Side-chain substitutions in a minibinder against a DUF4369 domain-containing protein

The target is a DUF4369 domain-containing protein from Bacteroidota.

Target sequence: MKKLSLLLAVTISIVFTSCKKEVSPELELTVFEAKGGPAKSKKVKIFVTGDQYRVFNAKAIDSAKTDAFGKAYFKFDNTILVDVYLYGDKGAIVDSTSVLCETKRLKRNEKNVIERTMTFN

Starting binder sequence: SMKEEIKEFLELVKKARKLAEEMIEKGASPEEVEDFVAYAFINVNKFLKKAGNKAKELVREIKEEANIMWKLMKAYQ

Predicted starting complex, target first:
């Protein structure tokens, strides 16, 4: 009888611990212009990270434009590995000031952030 | 070898560029073309980091193909 009550109490405690709210993963992206100030109204695209040699099968799982403070916000149901892409004005290729291209695991219960200064025309 | 991988990737990028042209010709939406090209660029950027300093001429060709796709996408918007 005392052992059953203790077992029940331990079980209830485990359940309460498991019932703590889990915050869905959120991404906050902040973009500044190299010449100064926030990069406003810049389109951001989010893709599920895939095989790096695959170039044909793509659809963004979300997109948004940066706001007046250069910020864009995204929320997902679960931990997810994403590629975050933002167009520069000067094209396609691997220059951290001309394009944002970042792979990031978005974790629950923590602040997921990307901050970048970019050159626009 | 890395050089052979770079050659194979160049051929994939060329196919992607031709497919982007075909999407535009067939009247795909601007958003569909933008998503396709953006995804291709993500993979090009990742591959170029892997390739490093190897096969610089082939890498230059990859960059040229990607820039053609970018120009196509921008003009279509």
């Amino acid at each position: 009888m005392k052992k059953l009550s203790l077992l029940l109490a331990v079980t209830i405690s485990i359940v309460f611990t498991s019932c703590k709210k889990e915050v869905s993963p959120e991404l906050e992206l902040t973009v500044f212009e190299a010449k100064g100030g926030p990069a406003k109204s810049k389109k951001v695209k989010i893709f599920v990270t895939g095989d790096q040699y695959r170039v044909f099968n793509a659809k963004a799982i979300d997109s948004a434009k940066t706001d007046a403070f250069g910020k864009a916000y995204f929320k997902f149901d679960n931990t997810i590995l994403v590629d975050v892409y933002l167009y520069g004005d000067k094209g396609a290729i691997v220059d951290s000031t001309s394009v944002l291209c970042e792979t990031k695991r978005l974790k629950r219960n923590e602040k997921n952030v990307i901050e970048r200064t970019m050159t626009f025309n | 070898s890395m050089k052979e991988e770079i050659k194979e990737f160049l051929e994939l990028v060329k196919k992607a560029r031709k497919l982007a042209e075909e999407m535009i010709e067939k009247g795909a939406s601007p958003e569909e073309v933008e998503d396709f090209v953006a995804y291709a660029f993500i993979n090009v950027n990742k591959f170029l980091k892997k390739a490093g300093n190897k096969a610089k001429e082939l890498v230059r060709e990859i960059k040229e193909e990607a820039n053609i796709m970018w120009k196509l996408m921008k003009a279509y918007q």

Every structure and binding outcome here comes from prediction, not measurement.

Round 1 gives the binder phenylalanine in place of Asp35 and isoleucine in place of Ala38, both on helix 2, and the prediction is a large setback. In the starting design, Asp35 forms a salt bridge with target Lys45 and a hydrogen bond to the backbone of target Ala60, while Ala38 sits against target Phe47, Tyr85 and Tyr87. The variant has no reliable docking position, so I can only infer that losing the charge, crowding those rings, or both are responsible.

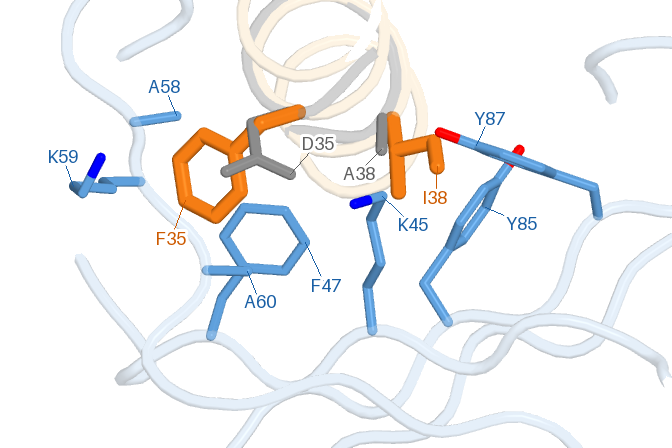
Phenylalanine in place of Asp35 and isoleucine in place of Ala38, overlaid on the earlier pose near target Lys45 and Phe47, with old side chains gray, new ones orange and target residues blue. Throughout, dashed lines are the polar contacts of just the one model drawn; the text follows the consensus of the predictions, so the two can differ.

In round 2, glutamate in place of Asp35 with aspartate in place of Asn43 appears to impair predicted binding severely. The model cannot place this binder with confidence. Glutamate keeps the charge, but its extra methylene may spoil the fit to target Lys45 and Ala60. The other substitution puts a charge where a neutral amide lay against target Gln52.

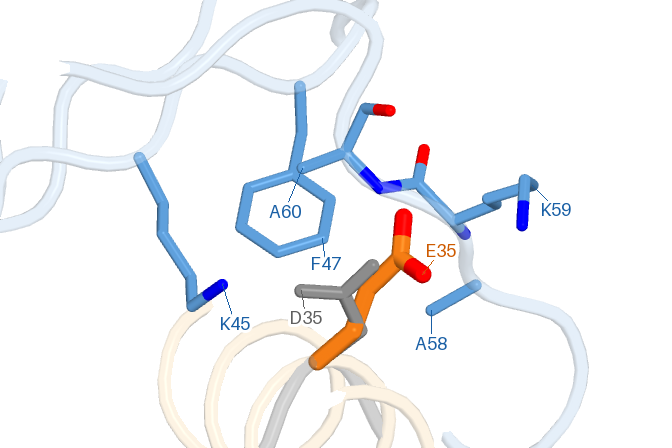
Glutamate in place of Asp35, overlaid on the earlier pose near target Lys45 and Ala60.

Round 3 tries glutamate in place of Tyr39 and valine in place of Ile42, and the modelled interface is plausibly far less stable. Binder Tyr39 covers target Phe47, Arg54, Val55 and Ala58, and Ile42 meets target Phe47, Asp83, Tyr85 and Cys101. No convincing complex emerges, perhaps because both substitutions take nonpolar surface away from that shared phenylalanine.

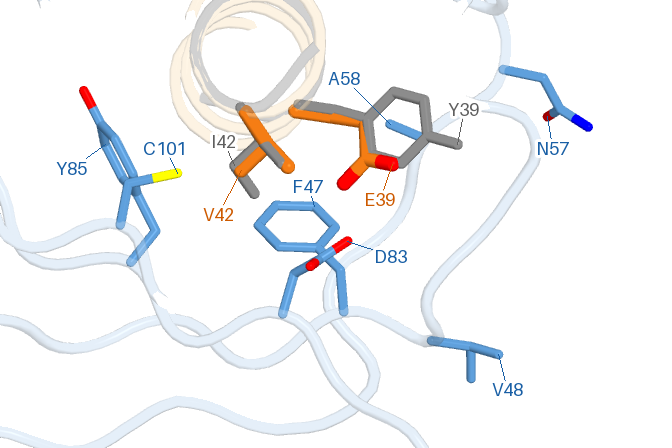
Glutamate in place of Tyr39 and valine in place of Ile42, overlaid on the earlier pose near target Phe47 and Tyr85.

With tryptophan in place of both Glu5 and Glu31 in round 4, much predicted affinity is lost. Binder Glu5, on helix 1, has no persistent partner on the target, and Glu31, on helix 2, only grazes target Lys45. The variant's placement is uncertain, and these sparse contacts do not explain the loss.

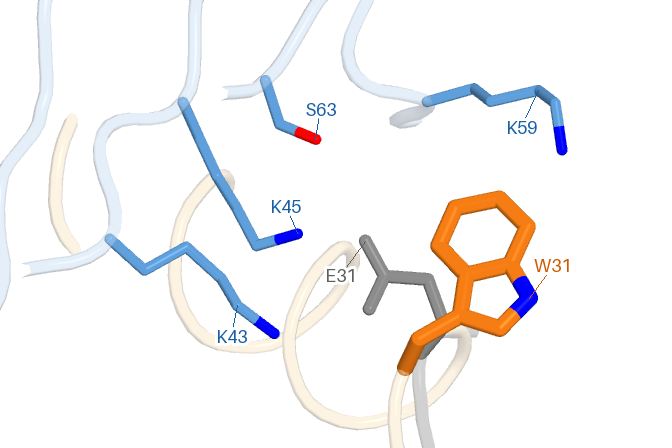
Tryptophan in place of Glu31, overlaid on the earlier pose near target Lys43, Lys45 and Lys59.

Round 5 brings leucine in place of Ala20 and histidine in place of Asn45, a pair predicted to stabilize the complex. Position 20, on binder helix 1, makes no lasting target contact with either side chain. Asn45, on helix 2, touches target Val94 and Cys101 and hydrogen-bonds to the Val94 backbone, whereas histidine keeps only the Cys101 contact.

Elsewhere, binder Phe36 reaches target Asn57 and binder Asn43 gains a hydrogen bond to the backbone of target Val55, while binder Glu34, Leu48 and Ala66 lose packing against target Lys45, Val94 and Ile93, respectively. This suggests that the binder settles a little differently, though neither substitution can be credited alone. Both carry forward, and this variant replaces the starting design as the current lead.

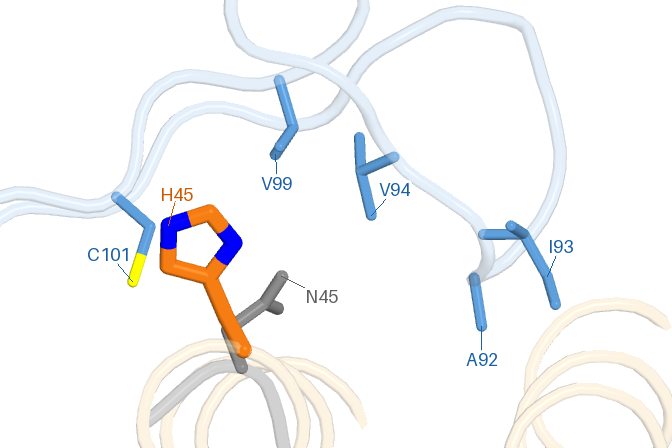
Histidine in place of Asn45, with target Ile93, Val94 and Cys101.

Round 6, with leucine in place of both Phe9 and Tyr39, amounts to a major predicted setback. In the current lead, Phe9 on helix 1 rests against target Tyr53 and Phe56, and Tyr39 against target Phe47, Val55, Phe56 and Ala58. Leucine is hydrophobic but lacks a broad, flat ring, which may matter at either site. There is no trustworthy pose in which to check this.

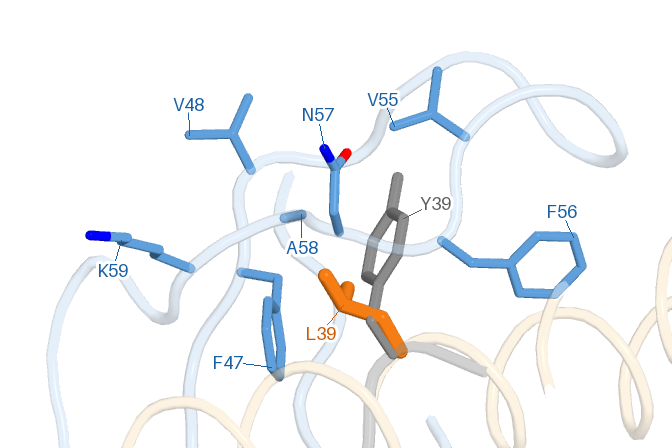
Leucine in place of Tyr39, overlaid on the earlier pose near target Phe47, Val55 and Phe56.

In round 7, tryptophan in place of both Leu12 and Asp35 appears to weaken modelled binding greatly. Binder Leu12 only brushes target Tyr53 and Phe56, while Trp12 packs against both and hydrogen-bonds to the Tyr53 backbone. Binder Trp35 still touches target Lys45 and Ala60, but without the salt bridge or hydrogen bond, and binder Glu34 loses its backbone hydrogen bond to target Tyr87. I suspect the added packing cannot repay these polar losses.

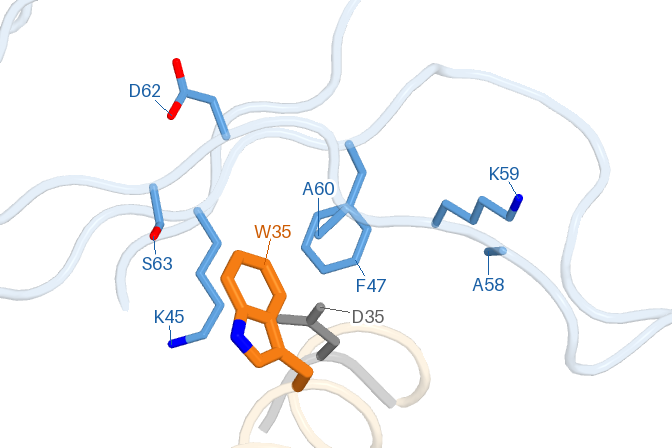
Tryptophan in place of Asp35, with target Lys45 and Ala60.

Round 8 introduces phenylalanine in place of Leu19 and serine in place of Ala55, after which the predicted interface is plausibly much more stable. Leu19, on binder helix 1, has no regular contact with the target, but the new ring reaches target Phe56, a reasonable aromatic pairing. Binder position 55 lies in a loop and makes no steady contact before or after.

Binder Leu12 also picks up target Gln52, binder Phe36 trades target Asn57 for Val55, and binder Tyr39 gains a hydrogen bond to the backbone of target Gly50. Binder Ala16 and Tyr39 both leave target Phe56. Phe19 is the more obvious explanation, but its effect is not isolated. Both substitutions join the current lead.

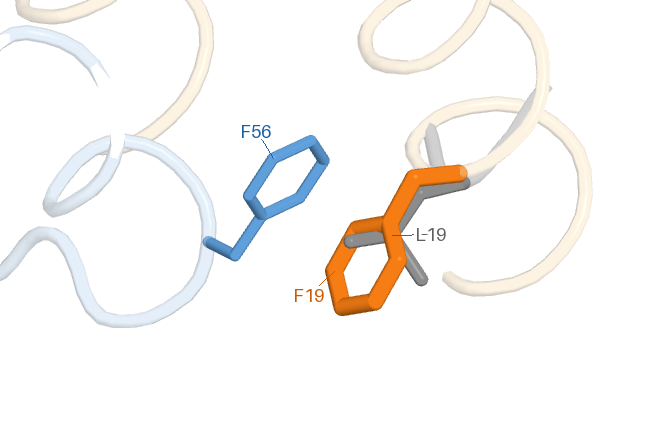
Phenylalanine in place of Leu19, with target Phe56.

Round 9 puts leucine in place of Phe19 and asparagine in place of His45, and as a result a great deal of computed affinity is lost. Both are returns to starting residues. Leu19 now touches target Phe56, and Asn45 meets target Val94 instead of Cys101. Binder Leu12 lets go of target Gln52 and Phe56, and the backbone hydrogen bond between binder Glu34 and target Tyr87 disappears. Since the binder retains Leu20 and Ser55, at least one of Phe19 and His45 seems to matter.

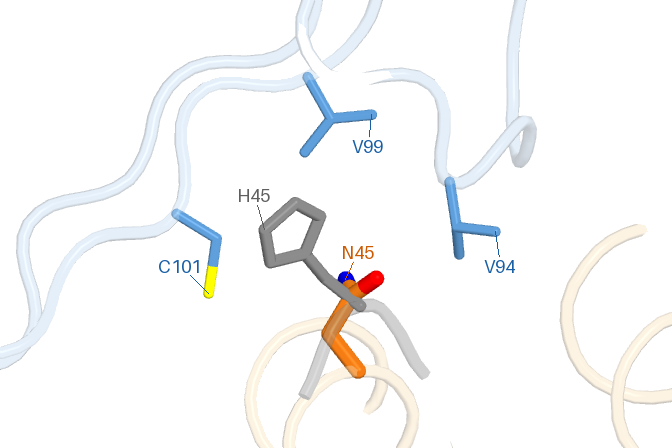
Asparagine in place of His45, with target Val94, Val99 and Cys101.

In round 10, leucine in place of Lys15 and glutamate in place of Phe41 are expected to destabilize the complex badly. Lys15, on helix 1, hardly reaches target Phe56, but Phe41, on helix 2, lies on target Tyr85, Ala92 and Ile93. A carboxylate probably suits that largely nonpolar patch poorly, although the variant's position is too uncertain to show it.

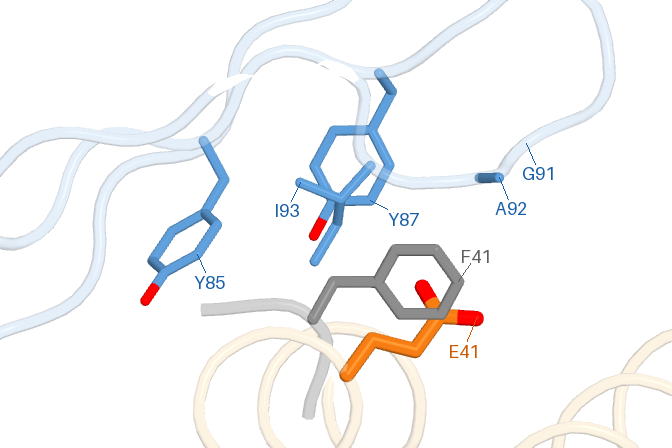
Glutamate in place of Phe41, with target Tyr85, Ala92 and Ile93.

Round 11 combines leucine in place of Tyr39 with isoleucine in place of Asn43, and the computed result is a steep decline. Besides its packing, Tyr39 in the current lead hydrogen-bonds to the backbone of target Gly50 and Asp51, and Asn43 to that of target Gln52. Neither aliphatic side chain can make such bonds, which may be why no dependable pose is found.

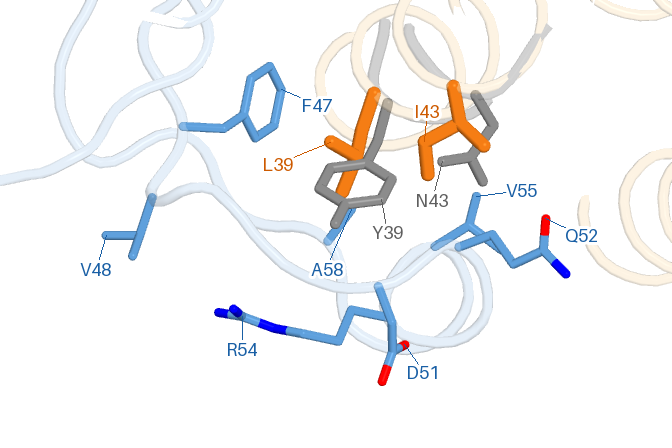
Leucine in place of Tyr39 and isoleucine in place of Asn43, overlaid on the earlier pose near target Phe47, Asp51 and Gln52.

In round 12, methionine in place of Asp35 with threonine in place of Asn67 appears to harm predicted binding greatly. The docking is unresolved. Asn67, on helix 3, only skims target Gly91, so my suspicion falls on position 35, where methionine offers no charge to pair with target Lys45.

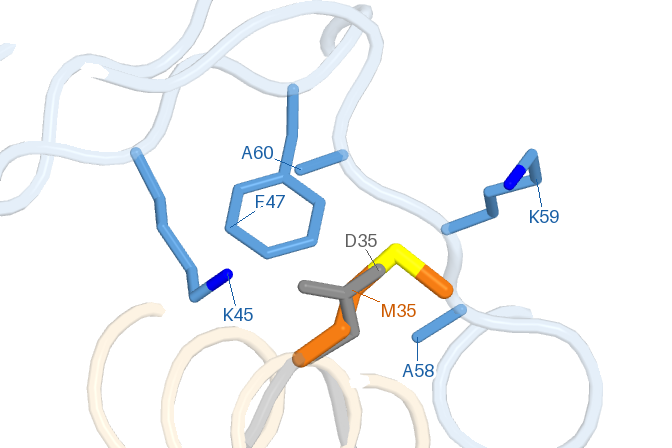
Methionine in place of Asp35, overlaid on the earlier pose near target Lys45 and Ala60.

After round 13 places tryptophan in place of Phe36 and serine in place of Asn43, the modelled interface is plausibly much less stable. Phe36 lies against target Val55 and Phe56, whereas the larger indole meets target Ala58 instead. The shorter serine loses the hydrogen bond to target Gln52 and scarcely reaches that residue or Tyr53. Binder Leu12 and Phe19 also lose target Phe56, suggesting that changes on helix 2 can loosen helix 1's hold.

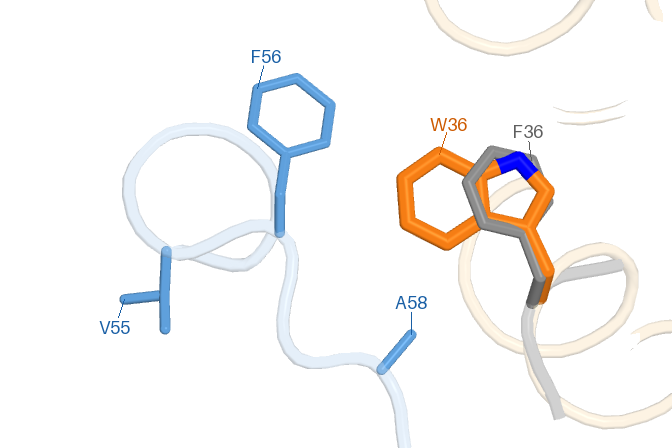
Tryptophan in place of Phe36, with target Val55, Phe56 and Ala58.

With leucine in place of both Asp35 and Ala38 in round 14, predicted affinity falls sharply. As in round 1, the binder finds no clear seat. Leucine is close to aspartate in shape but cannot make its polar bonds to target Lys45 and Ala60, and at position 38 it may be too bulky for target Phe47, Tyr85 and Tyr87.

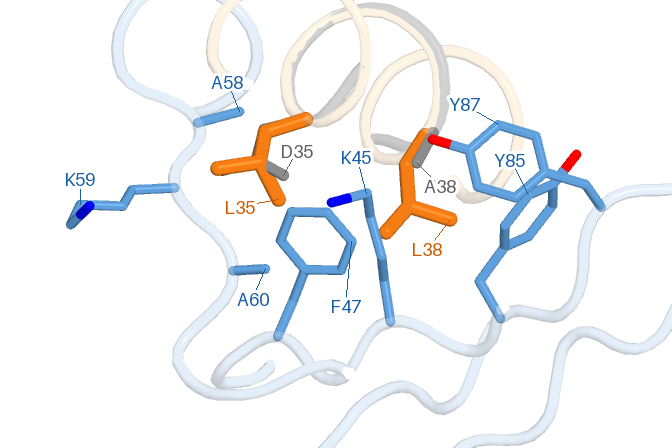
Leucine in place of Asp35 and Ala38, overlaid on the earlier pose near target Lys45, Phe47 and Tyr87.

Round 15 uses serine in place of Asp35 and asparagine in place of Phe41, which strongly destabilizes the modelled complex. Serine cannot form the salt bridge to target Lys45, and asparagine offers little nonpolar cover for target Tyr85, Ala92 and Ile93. Without a credible pose, either remains a possible cause.

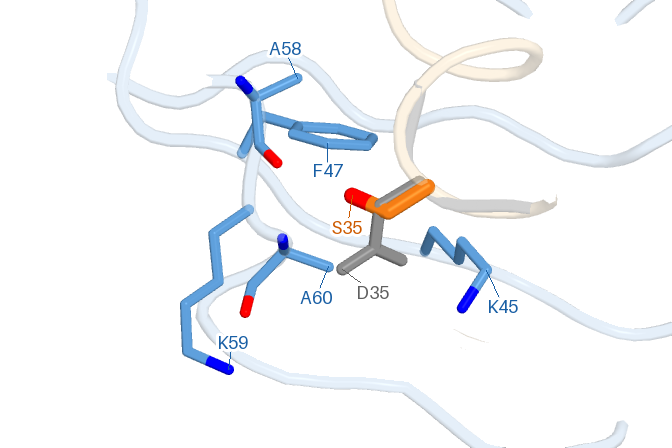
Serine in place of Asp35, overlaid on the earlier pose near target Lys45 and Ala60.

Round 16, with glutamine in place of Asp35 and asparagine in place of Trp70, is a large setback in the prediction. Glutamine can hydrogen-bond but brings no charge to target Lys45. Trp70, on helix 3, spreads over the target loop of Asp89, Lys90 and Gly91, which a small amide is unlikely to cover. The variant's own contacts cannot be assigned reliably.

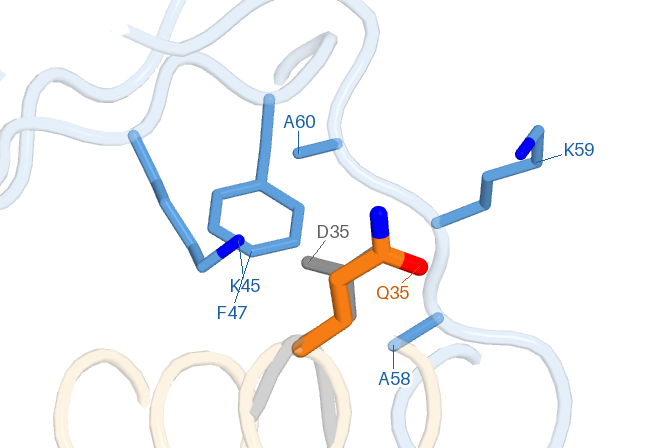
Glutamine in place of Asp35, overlaid on the earlier pose near target Lys45 and Ala60.

In round 17, isoleucine in place of Phe9 with phenylalanine in place of Ala66 appears to impair computed binding heavily. Phe9 in the current lead leans on target Gln52, and Ala66, on helix 3, just reaches target Ile93. No well-defined complex results. Losing one ring may cost packing, and adding the other may wedge the surfaces apart.

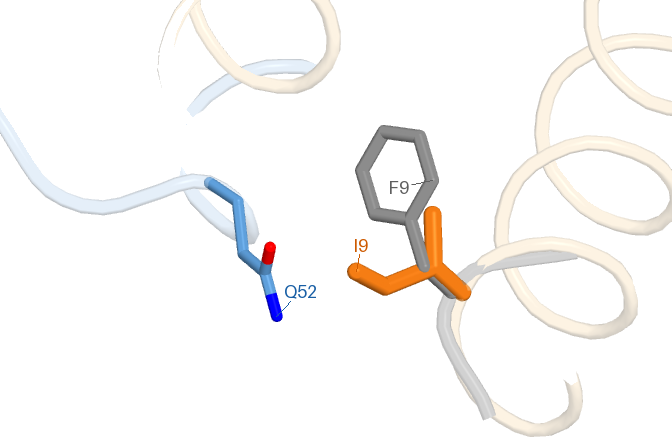
Isoleucine in place of Phe9, overlaid on the earlier pose near target Gln52.

Round 18 pairs histidine in place of Leu12 with glutamate in place of Asp35, leaving a predicted interface that is plausibly far less stable. Leu12 nestles among target Gln52, Tyr53 and Phe56, where a more polar ring may fit poorly, and the binder's placement becomes doubtful. Together with round 2, this hints that charge alone is not enough at position 35, though glutamate is never tested by itself.

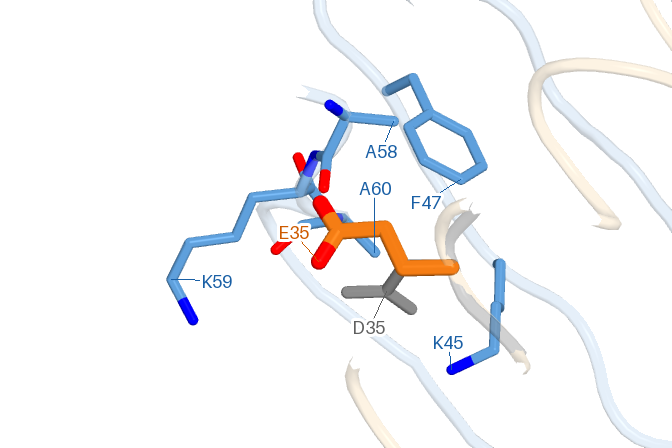
Glutamate in place of Asp35, overlaid on the earlier pose near target Lys45, Lys59 and Ala60.

As a result of methionine in place of Ala38 and tyrosine in place of Lys63 in round 19, much of the expected affinity is lost. Met38 keeps target Phe47, Tyr85 and Tyr87 and adds Lys45. On helix 3, Tyr63 meets target Val94, where lysine only grazed target Ile93. Yet hydrogen bonds disappear between binder Glu34 and target Tyr87 and between binder Tyr39 and target Asp51. The extra bulk may lift helix 2 from its seat, and the current lead stands.

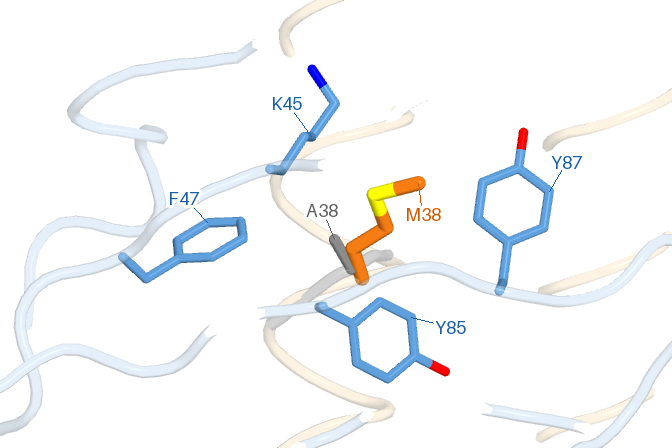
Methionine in place of Ala38, with target Lys45, Phe47, Tyr85 and Tyr87.

The best design overall is the one from round 8, predicted to bind far better than the start and with a confidently modelled interface. It carries phenylalanine in place of Leu19, leucine in place of Ala20, histidine in place of Asn45 and serine in place of Ala55.

Final binder sequence: SMKEEIKEFLELVKKARKFLEEMIEKGASPEEVEDFVAYAFINVHKFLKKAGNKSKELVREIKEEANIMWKLMKAYQ

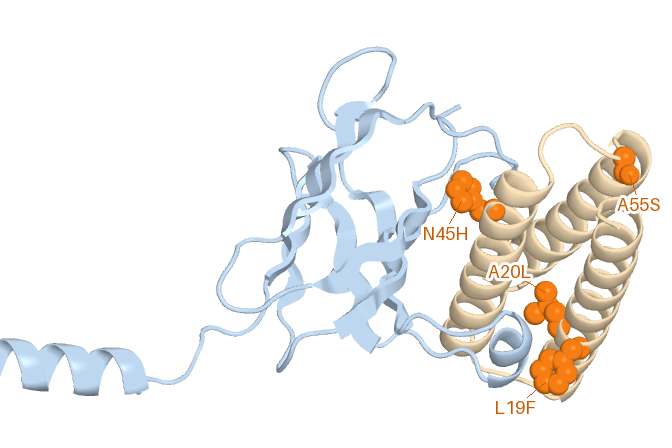
The whole final complex, with the target pale blue, the binder pale orange and side chains that differ from the start as orange spheres.

Because the substitutions all come in pairs, each position's preference is an inference. The predictions favor an interface carried by binder helix 2, with aspartate at 35 for target Lys45 and the Ala60 backbone, and a small alanine at 38 against target Phe47, Tyr85 and Tyr87. They favor tyrosine at 39, which both packs and hydrogen-bonds, hydrophobic Phe41 and Ile42 around target Tyr85, and a neutral amide at 43 for target Gln52. Binder His45 meets target Cys101. Salt bridges from binder Glu34 to target Lys43 and Lys45, and from binder Lys46 to target Asp83, flank this core, though neither binder residue is varied.

On one side, the predictions favor surrounding target Phe56 with the binder's nonpolar Leu12, Phe19 and Phe36, with Phe9 nearby. On the other, they favor keeping binder Trp70 over the target loop. They disfavor replacing binder Asp35, enlarging Ala38, exchanging interface rings for smaller or polar side chains, and adding bulk that gains packing at the expense of existing hydrogen bonds.